Researcher: The target is the FKBP-type domain of mouse FKBP7, a peptidyl-prolyl isomerase. The site spans a strand surface and neighbouring loops, and the binder is a nanobody.

Target sequence: GDLLNAHYDGYLAKDGSKFYCSRTQDEGHPKWFVLGVGHVIKGLDIAMMDMCPGEKRKVIIPPSFAYGKEGYAEGKIPPNATLMFEIELYAVT

Starting nanobody: QVQLVESGGGLVQAGGSLRLSCAASGSISDNYIMGWYRQAPGKQRDFLAVIASSGKTHYADSVKGRFTISRDNAKNTAYLQMNSLKVEDTAVYYCAALLAGRFYRYYWGQGTQVTVSS

Computed backbone of the complex, before any changes:
Amino acid sequence: GDLLNAHYDGYLAKDGSKFYCSRTQDEGHPKWFVLGVGHVIKGLDIAMMDMCPGEKRKVIIPPSFAYGKEGYAEGKIPPNATLMFEIELYAVT
Amino acid sequence: QVQLVESGGGLVQAGGSLRLSCAASGSISDNYIMGWYRQAPGKQRDFLAVIASSGKTHYADSVKGRFTISRDNAKNTAYLQMNSLKVEDTAVYYCAALLAGRFYRYYWGQGTQVTVSS
Repeated sequence: GDLLNAHYDGYLAKDGSKFYCSRTQDEGHPKWFVLGVGHVIKGLDIAMMDMCPGEKRKVIIPPSFAYGKEGYAEGKIPPNATLMFEIELYAVT
Repeated sequence: QVQLVESGGGLVQAGGSLRLSCAASGSISDNYIMGWYRQAPGKQRDFLAVIASSGKTHYADSVKGRFTISRDNAKNTAYLQMNSLKVEDTAVYYCAALLAGRFYRYYWGQGTQVTVSS
């Protein structure tokens, strides 16, 4: 239920290709979201539960905690993809 | 589709107050957040405040103590109460919303002008 402010970049673990970058959106502002309510994938929820403001973390997220067998229909996340995220946390409220 | 419409902007004397409103309409998911940003001429859009559906808030240091964000979940509306206004607060004020979903995406309003005269 916490309100978090973070930047994160997402990569396909298999080939290292980048599918998401928060820094290129919304004039570079870190994203605000609520933990544990589906604003981000479950793997990110879990990874950020114990992060502190100022912390940077790299995490590997299996498909069961990401987009699963369906992937994400916009063509960037194939079925059963393992993801890697680089996370920088700015605030927890 | 989600649309955000800001209102309540205008001309105000320094030291005065204004209350902005942002009404969200369309396909609204549960557990969305709303926020306020502003953009002065020639500057980047700056973060001001954010509020979760739970009522949790965060403020930029530059406005903490002077601005208060609130929301009415039944009306899908967020408010920004701005007190002790300064000429430096002159800007276009934008509402933003983040909805739960696939890849989350911020939706933006068209903005409302606030002009603070000395």

Modeller: All structures and binding effects here are computed, not measured. Numbering runs sequentially along each chain. Mutated residues are the binder's, and the partners they touch are the target's.

Researcher: The first mutant combines Leu98Glu, Leu99Met and Tyr106Trp in CDR3. Leu98 touches Phe33 and His39, Leu99 has no stable partner, and Tyr106 meets Asp26 and Lys31. Is the effect on predicted affinity positive, negative or null?

Modeller: Null, so the start remains the working design. Glu98 hydrogen-bonds to Trp32's backbone and the larger Trp106 adds His29, perhaps offsetting leucine's lost packing.

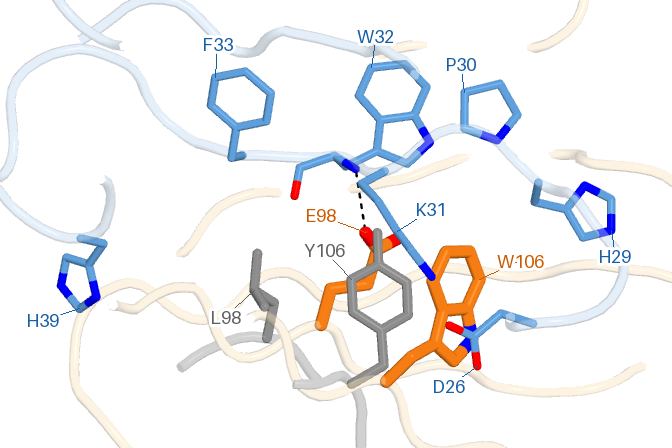
Tyr106Trp and Leu98Glu near Asp26, Lys31 and Trp32, with old side chains gray, new ones orange and target residues blue. Dashes in these pictures mark polar contacts in a single prediction; only those that persist from model to model count as bonds in the text.

Researcher: Next come Ile33Thr, Val50Leu and Leu99Asp. Ile33, in CDR1, contacts Leu3, Trp32, Phe33, Val34 and His39; Val50, in CDR2, rests on Trp32. Is predicted binding weaker?

Modeller: Yes, much weaker, with no reliable pose. Disturbed hydrophobic packing around target Trp32 is plausible, but no mutation is isolated.

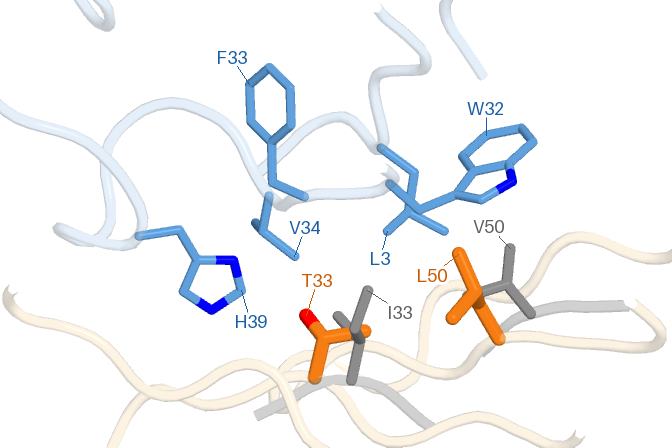
Ile33Thr and Val50Leu beside Leu3, Trp32 and Val34.

Researcher: Tyr32, Thr57 and Gly101 only graze the target, at His39, Leu3/Thr93 and Gly38 respectively. How do Tyr32Phe, Thr57Ala and Gly101Pro affect the computed favourability of binding?

Modeller: It is essentially unaffected. All three stay peripheral, which may explain the tolerance.

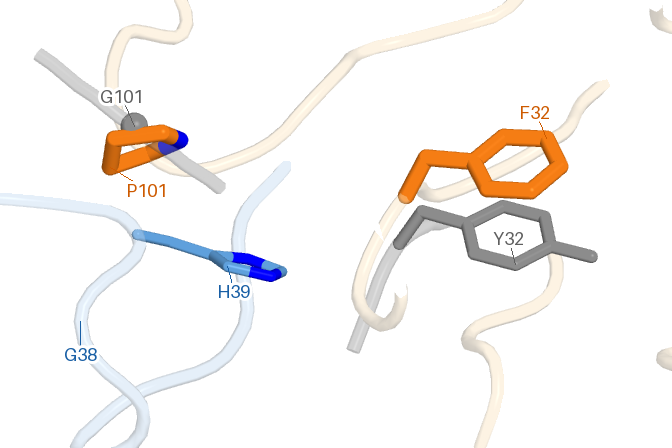
Gly101Pro and Tyr32Phe near Gly38 and His39.

Researcher: Take Tyr32Leu, Val50Thr and His58Tyr. His58, in CDR2, shares Trp32 with Val50 and hydrogen-bonds to Thr93. Which way does predicted affinity move?

Modeller: Sharply down, without a trustworthy pose. Threonine puts a hydroxyl where valine offers the indole a methyl, a possible but unproven cause.

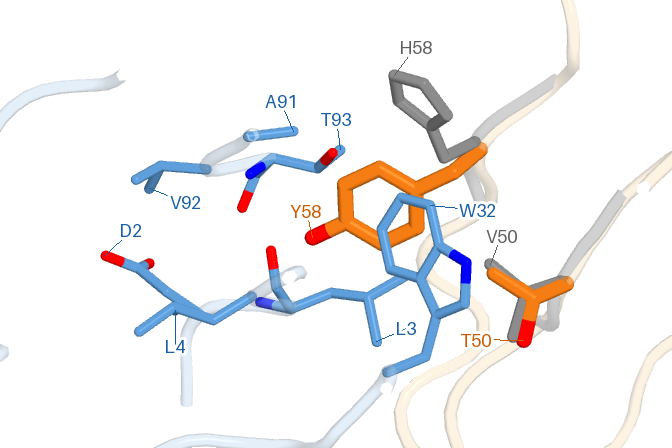
His58Tyr and Val50Thr overlaid on the earlier pose, near Trp32 and Thr93.

Researcher: Lys56 bonds to Gly1's backbone and pairs with Asp2, while Tyr104 and Tyr106 lean on Lys31. Would Lys56Arg, Tyr104Glu and Tyr106Asp weaken modelled binding?

Modeller: Not weaker, just equivalent. Arg56 keeps the salt bridge and reaches Leu3 and Thr93. Glu104 leaves Lys31; Asp106 pairs with it but sits near Asp26, so attraction and repulsion may cancel.

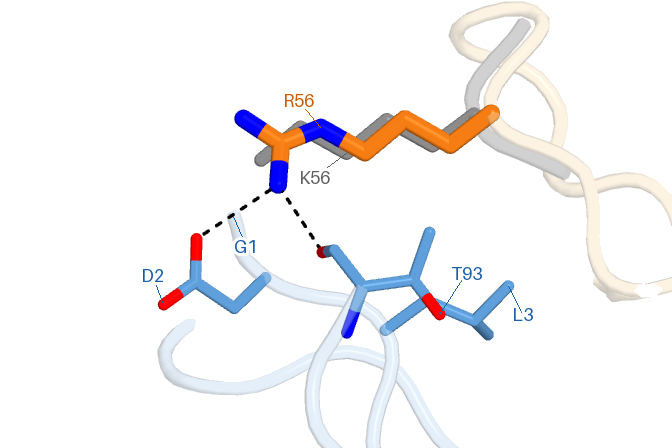
Lys56Arg beside Gly1, Asp2, Leu3 and Thr93.

Researcher: Phe103, in CDR3, lies among Phe19, Tyr20, Tyr67 and Tyr72. What happens to computed favourability with Tyr32Asn, Phe103Val and Tyr106Phe?

Modeller: It holds level. Val103 retains only Tyr72, and Phe106 only Asp26. The contacts don't explain why shedding so much aromatic packing costs nothing apparent.

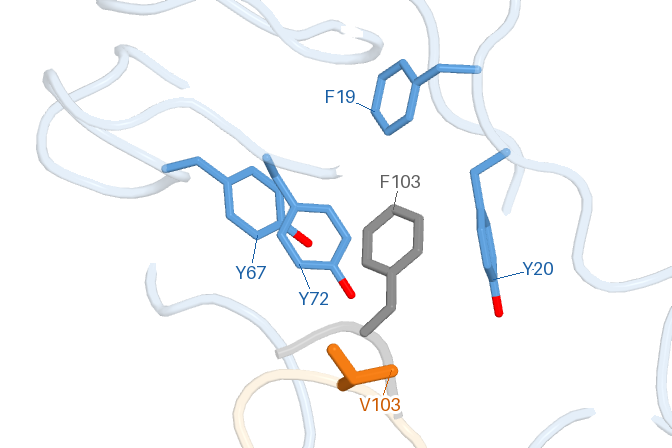
Phe103Val among Phe19, Tyr20, Tyr67 and Tyr72.

Researcher: And Phe103Ser at that aromatic cluster, again with Tyr32Asn and Tyr106Phe: is the predicted effect positive, negative or null?

Modeller: Null. Ser103 hydrogen-bonds to Tyr72. In this setting the ring seems dispensable.

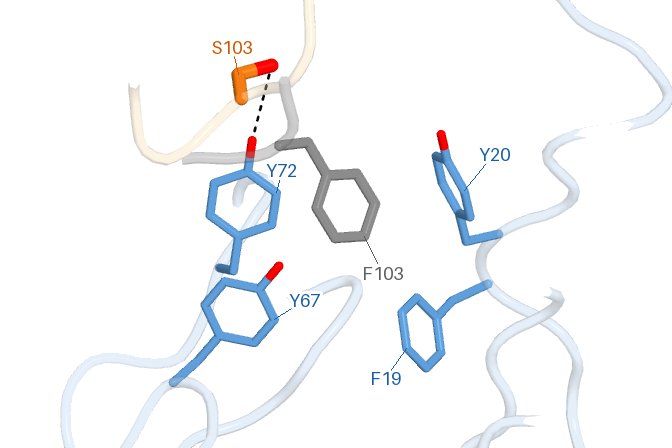
Phe103Ser among Phe19, Tyr20, Tyr67 and Tyr72.

Researcher: Asn31, in CDR1, touches Val37 and bonds through its backbone to His39. Does Asn31Glu make a weaker predicted binder?

Modeller: No, an equivalent one. Both contacts survive, probably because a backbone bond needs no particular side chain.

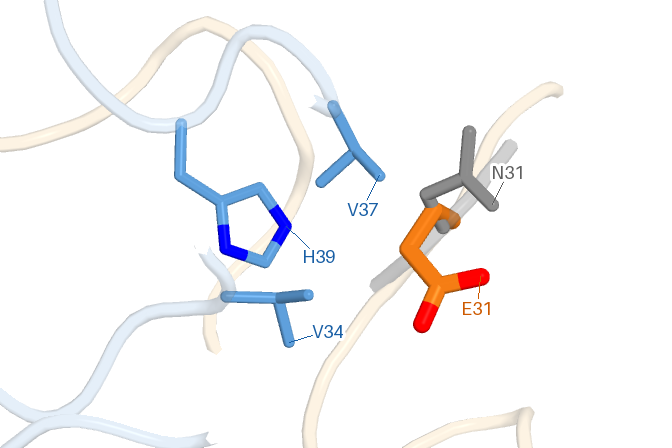
Asn31Glu near Val34, Val37 and His39.

Researcher: Ala100, in CDR3, sits against His39. How does Ala100Pro affect computed favourability?

Modeller: It is unaffected. Proline keeps that contact, and the loop apparently accepts its rigidity.

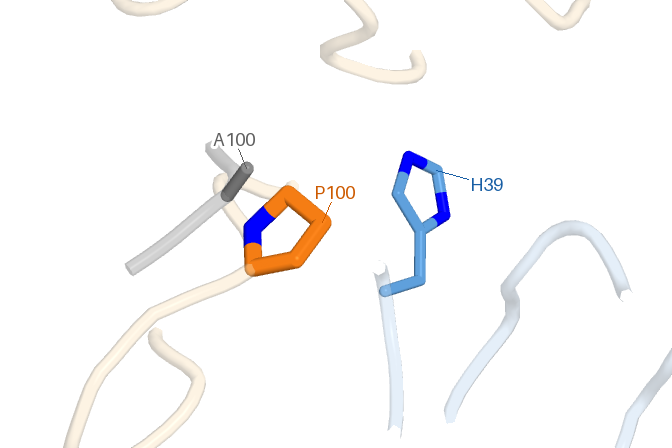
Ala100Pro beside His39, with the old binder overlaid on the new pose.

Researcher: Now Ala100Pro joins Arg102Asp and Tyr106Glu. Arg102, also in CDR3, lies against Tyr72. What is the effect on predicted affinity?

Modeller: Null. Asp102 hydrogen-bonds to Tyr67, and Glu106 pairs with Lys31 but approaches Asp26. The binder's Trp108 loses Asp26, so gains and losses may balance.

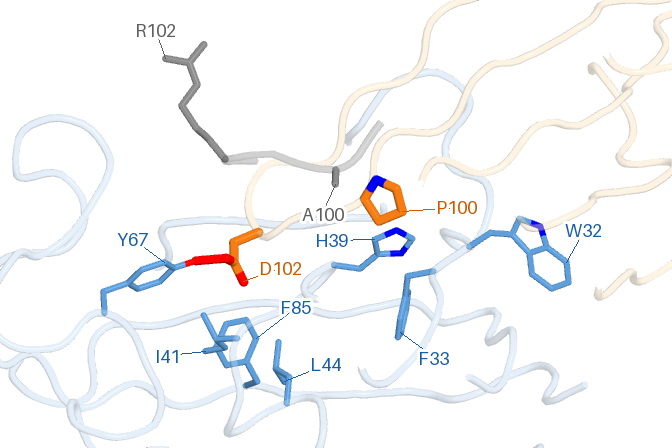
Arg102Asp and Ala100Pro near Tyr67, Phe33 and His39, with the old binder overlaid on the new pose.

Researcher: Ile33Glu alone changes the residue facing Leu3, Trp32, Phe33, Val34 and His39. Is the binder expected to be weaker?

Modeller: Yes, far weaker, and no dependable pose emerges. Burying a carboxylate against this largely nonpolar patch probably costs too much desolvation.

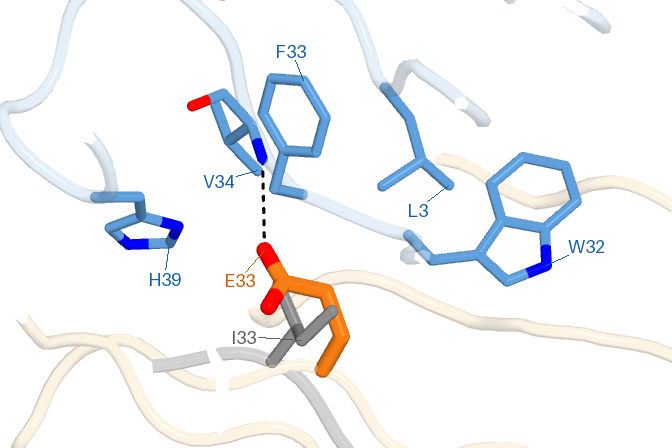
Ile33Glu facing Leu3, Trp32, Phe33, Val34 and His39.

Researcher: Leu98Val shortens the side chain touching Phe33 and His39. How does computed favourability respond?

Modeller: It goes up, and this becomes the working design. Val98 keeps only His39, while the binder's Ala100 and Gly101 gain Gly38. The smaller residue may let CDR3 settle differently.

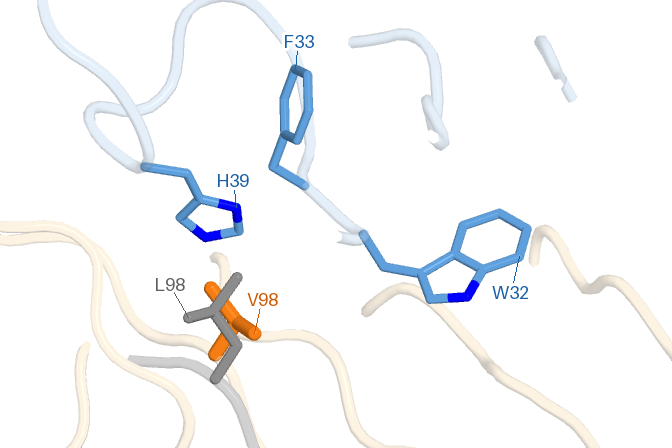
Leu98Val near Trp32, Phe33 and His39.

Researcher: On that background, consider Val50Trp, His58Ile and Tyr106Ile. Val50 and His58 touch Trp32; Tyr106 bonds to its backbone and touches Asp26 and Lys31. Is the predicted effect positive, negative or null?

Modeller: Strongly negative. Trp50 and Ile58 still reach Trp32, but Ile106 keeps only Asp26. In the binder's framework, Phe47 loses Trp32 and Tyr37 loses His29, suggesting that the bulky Trp50 pushes the partners apart.

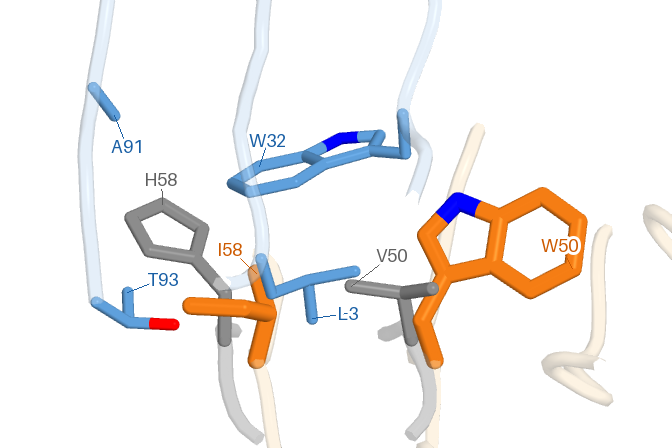
His58Ile and Val50Trp near Leu3, Trp32 and Thr93.

Researcher: Next are His58Tyr, Val98Leu and Arg102Val. In the working design His58 touches Trp32 and Val98 touches His39, while Arg102 pairs with Glu70 and bonds to the Tyr67 and Gly71 backbones. Is predicted binding weaker?

Modeller: Stronger, in fact, giving a new working design. Val102 enters a hydrophobic pocket of Tyr8, Val40, Ile41, Leu44 and Phe85, its backbone bonding to Tyr8. Tyr58 spans Trp32, Ala91 and Thr93, and the restored Leu98 meets Trp32. Burying valine may outweigh the lost salt bridge, though the credit cannot be divided.

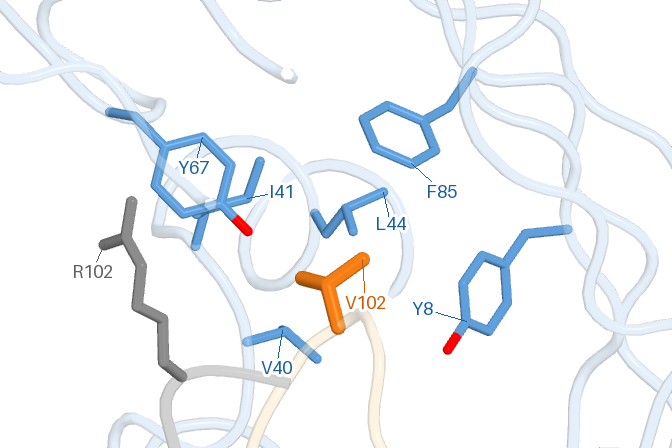
Arg102Val among Tyr8, Val40, Ile41, Leu44 and Phe85, with the old binder overlaid on the new pose.

Researcher: Asn31 holds His39, Ile33 covers its nonpolar patch, and Ser54, in CDR2, has no lasting partner. How do Asn31Gly, Ile33Leu and Ser54His affect computed favourability?

Modeller: It goes up, and all three carry forward. Gly31 just brushes His39 and Leu33 keeps only Val34, but His54 packs against Gly1 and Val34 and bonds to Gly1's backbone. That new foothold may help, while leucine keeps position 33 nonpolar.

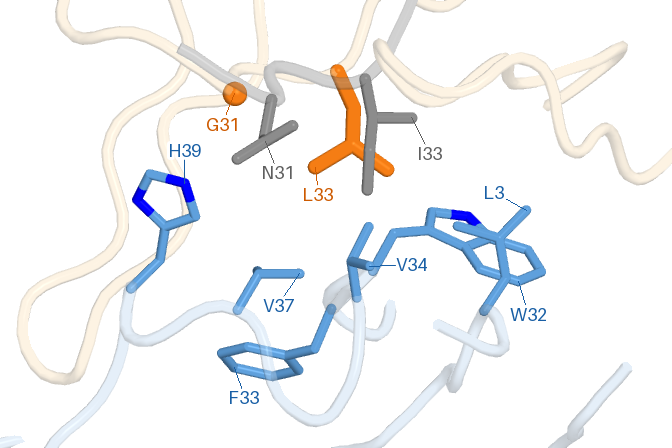
Ile33Leu and Asn31Gly near Val34, Val37 and His39.

Researcher: Ala100 now touches Phe33 and His39. Tyr104 lies along Lys31, Trp32 and Phe33, with hydrogen bonds to Tyr20 and Trp32, and Tyr106 meets Asp26 and Lys31. What do Ala100Arg, Tyr104Glu and Tyr106Arg do to predicted affinity?

Modeller: The effect is negative. Arg100 loses Phe33, Glu104 keeps just a backbone bond to Lys31, and Arg106 bonds to Asp26 and Pro30. Tyr104Glu appears in an earlier neutral mutant, but the ring does more here, so its loss may now matter.

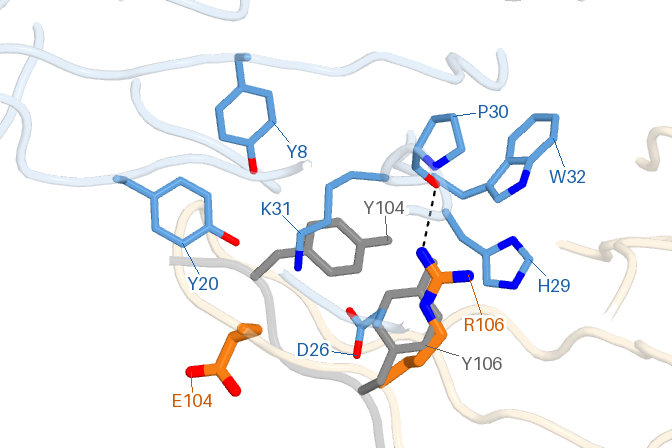
Tyr106Arg and Tyr104Glu near Asp26, Pro30, Lys31 and Trp32.

Researcher: Asp30, in CDR1, has no persistent target contact. Does Asp30Asn weaken modelled binding?

Modeller: Not weaker, just equivalent, so Asp30 stays. Asn30 also finds no partner, which probably makes the charge irrelevant.

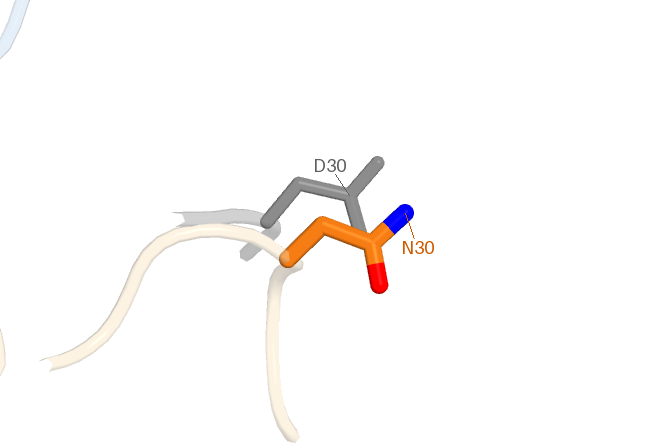
Asp30Asn, with no target residue close enough to draw.

Researcher: Which design is best overall?

Modeller: The one carrying Asn31Gly, Ile33Leu, Ser54His, His58Tyr and Arg102Val. It is predicted to bind far better than the start, with a confidently modelled interface.

Final nanobody: QVQLVESGGGLVQAGGSLRLSCAASGSISDGYLMGWYRQAPGKQRDFLAVIASHGKTYYADSVKGRFTISRDNAKNTAYLQMNSLKVEDTAVYYCAALLAGVFYRYYWGQGTQVTVSS

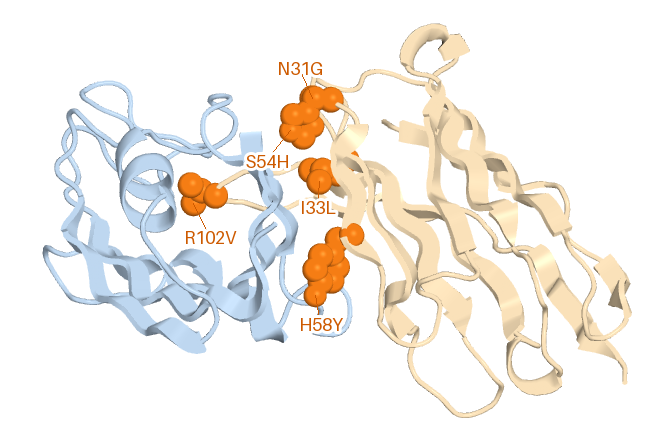
The final complex, target pale blue and binder pale orange, with side chains that differ from the start as orange spheres.

Researcher: What does this target want from a binder?

Modeller: The predictions favour nonpolar and aromatic packing around target Trp32, from the binder's Phe47, Val50, Tyr58, Leu98 and Tyr104, with isoleucine or leucine at binder position 33 against target Val34. They also favour a small hydrophobic residue at 102, ending up among target Phe19, Ile41, Tyr67 and Phe85, although that mutation never appears alone. At the edges, binder His54 bonds to target Gly1, and binder Lys56 and Arg45 pair with target Asp2 and Glu27.

They disfavour a negative charge at binder position 33 most clearly. Every mutant replacing Val50 also fares much worse, always alongside other mutations, and charging positions 100, 104 and 106 together hurts once Tyr104 is well packed. Binder positions 30, 31, 32 and 103 look permissive in the backgrounds tried.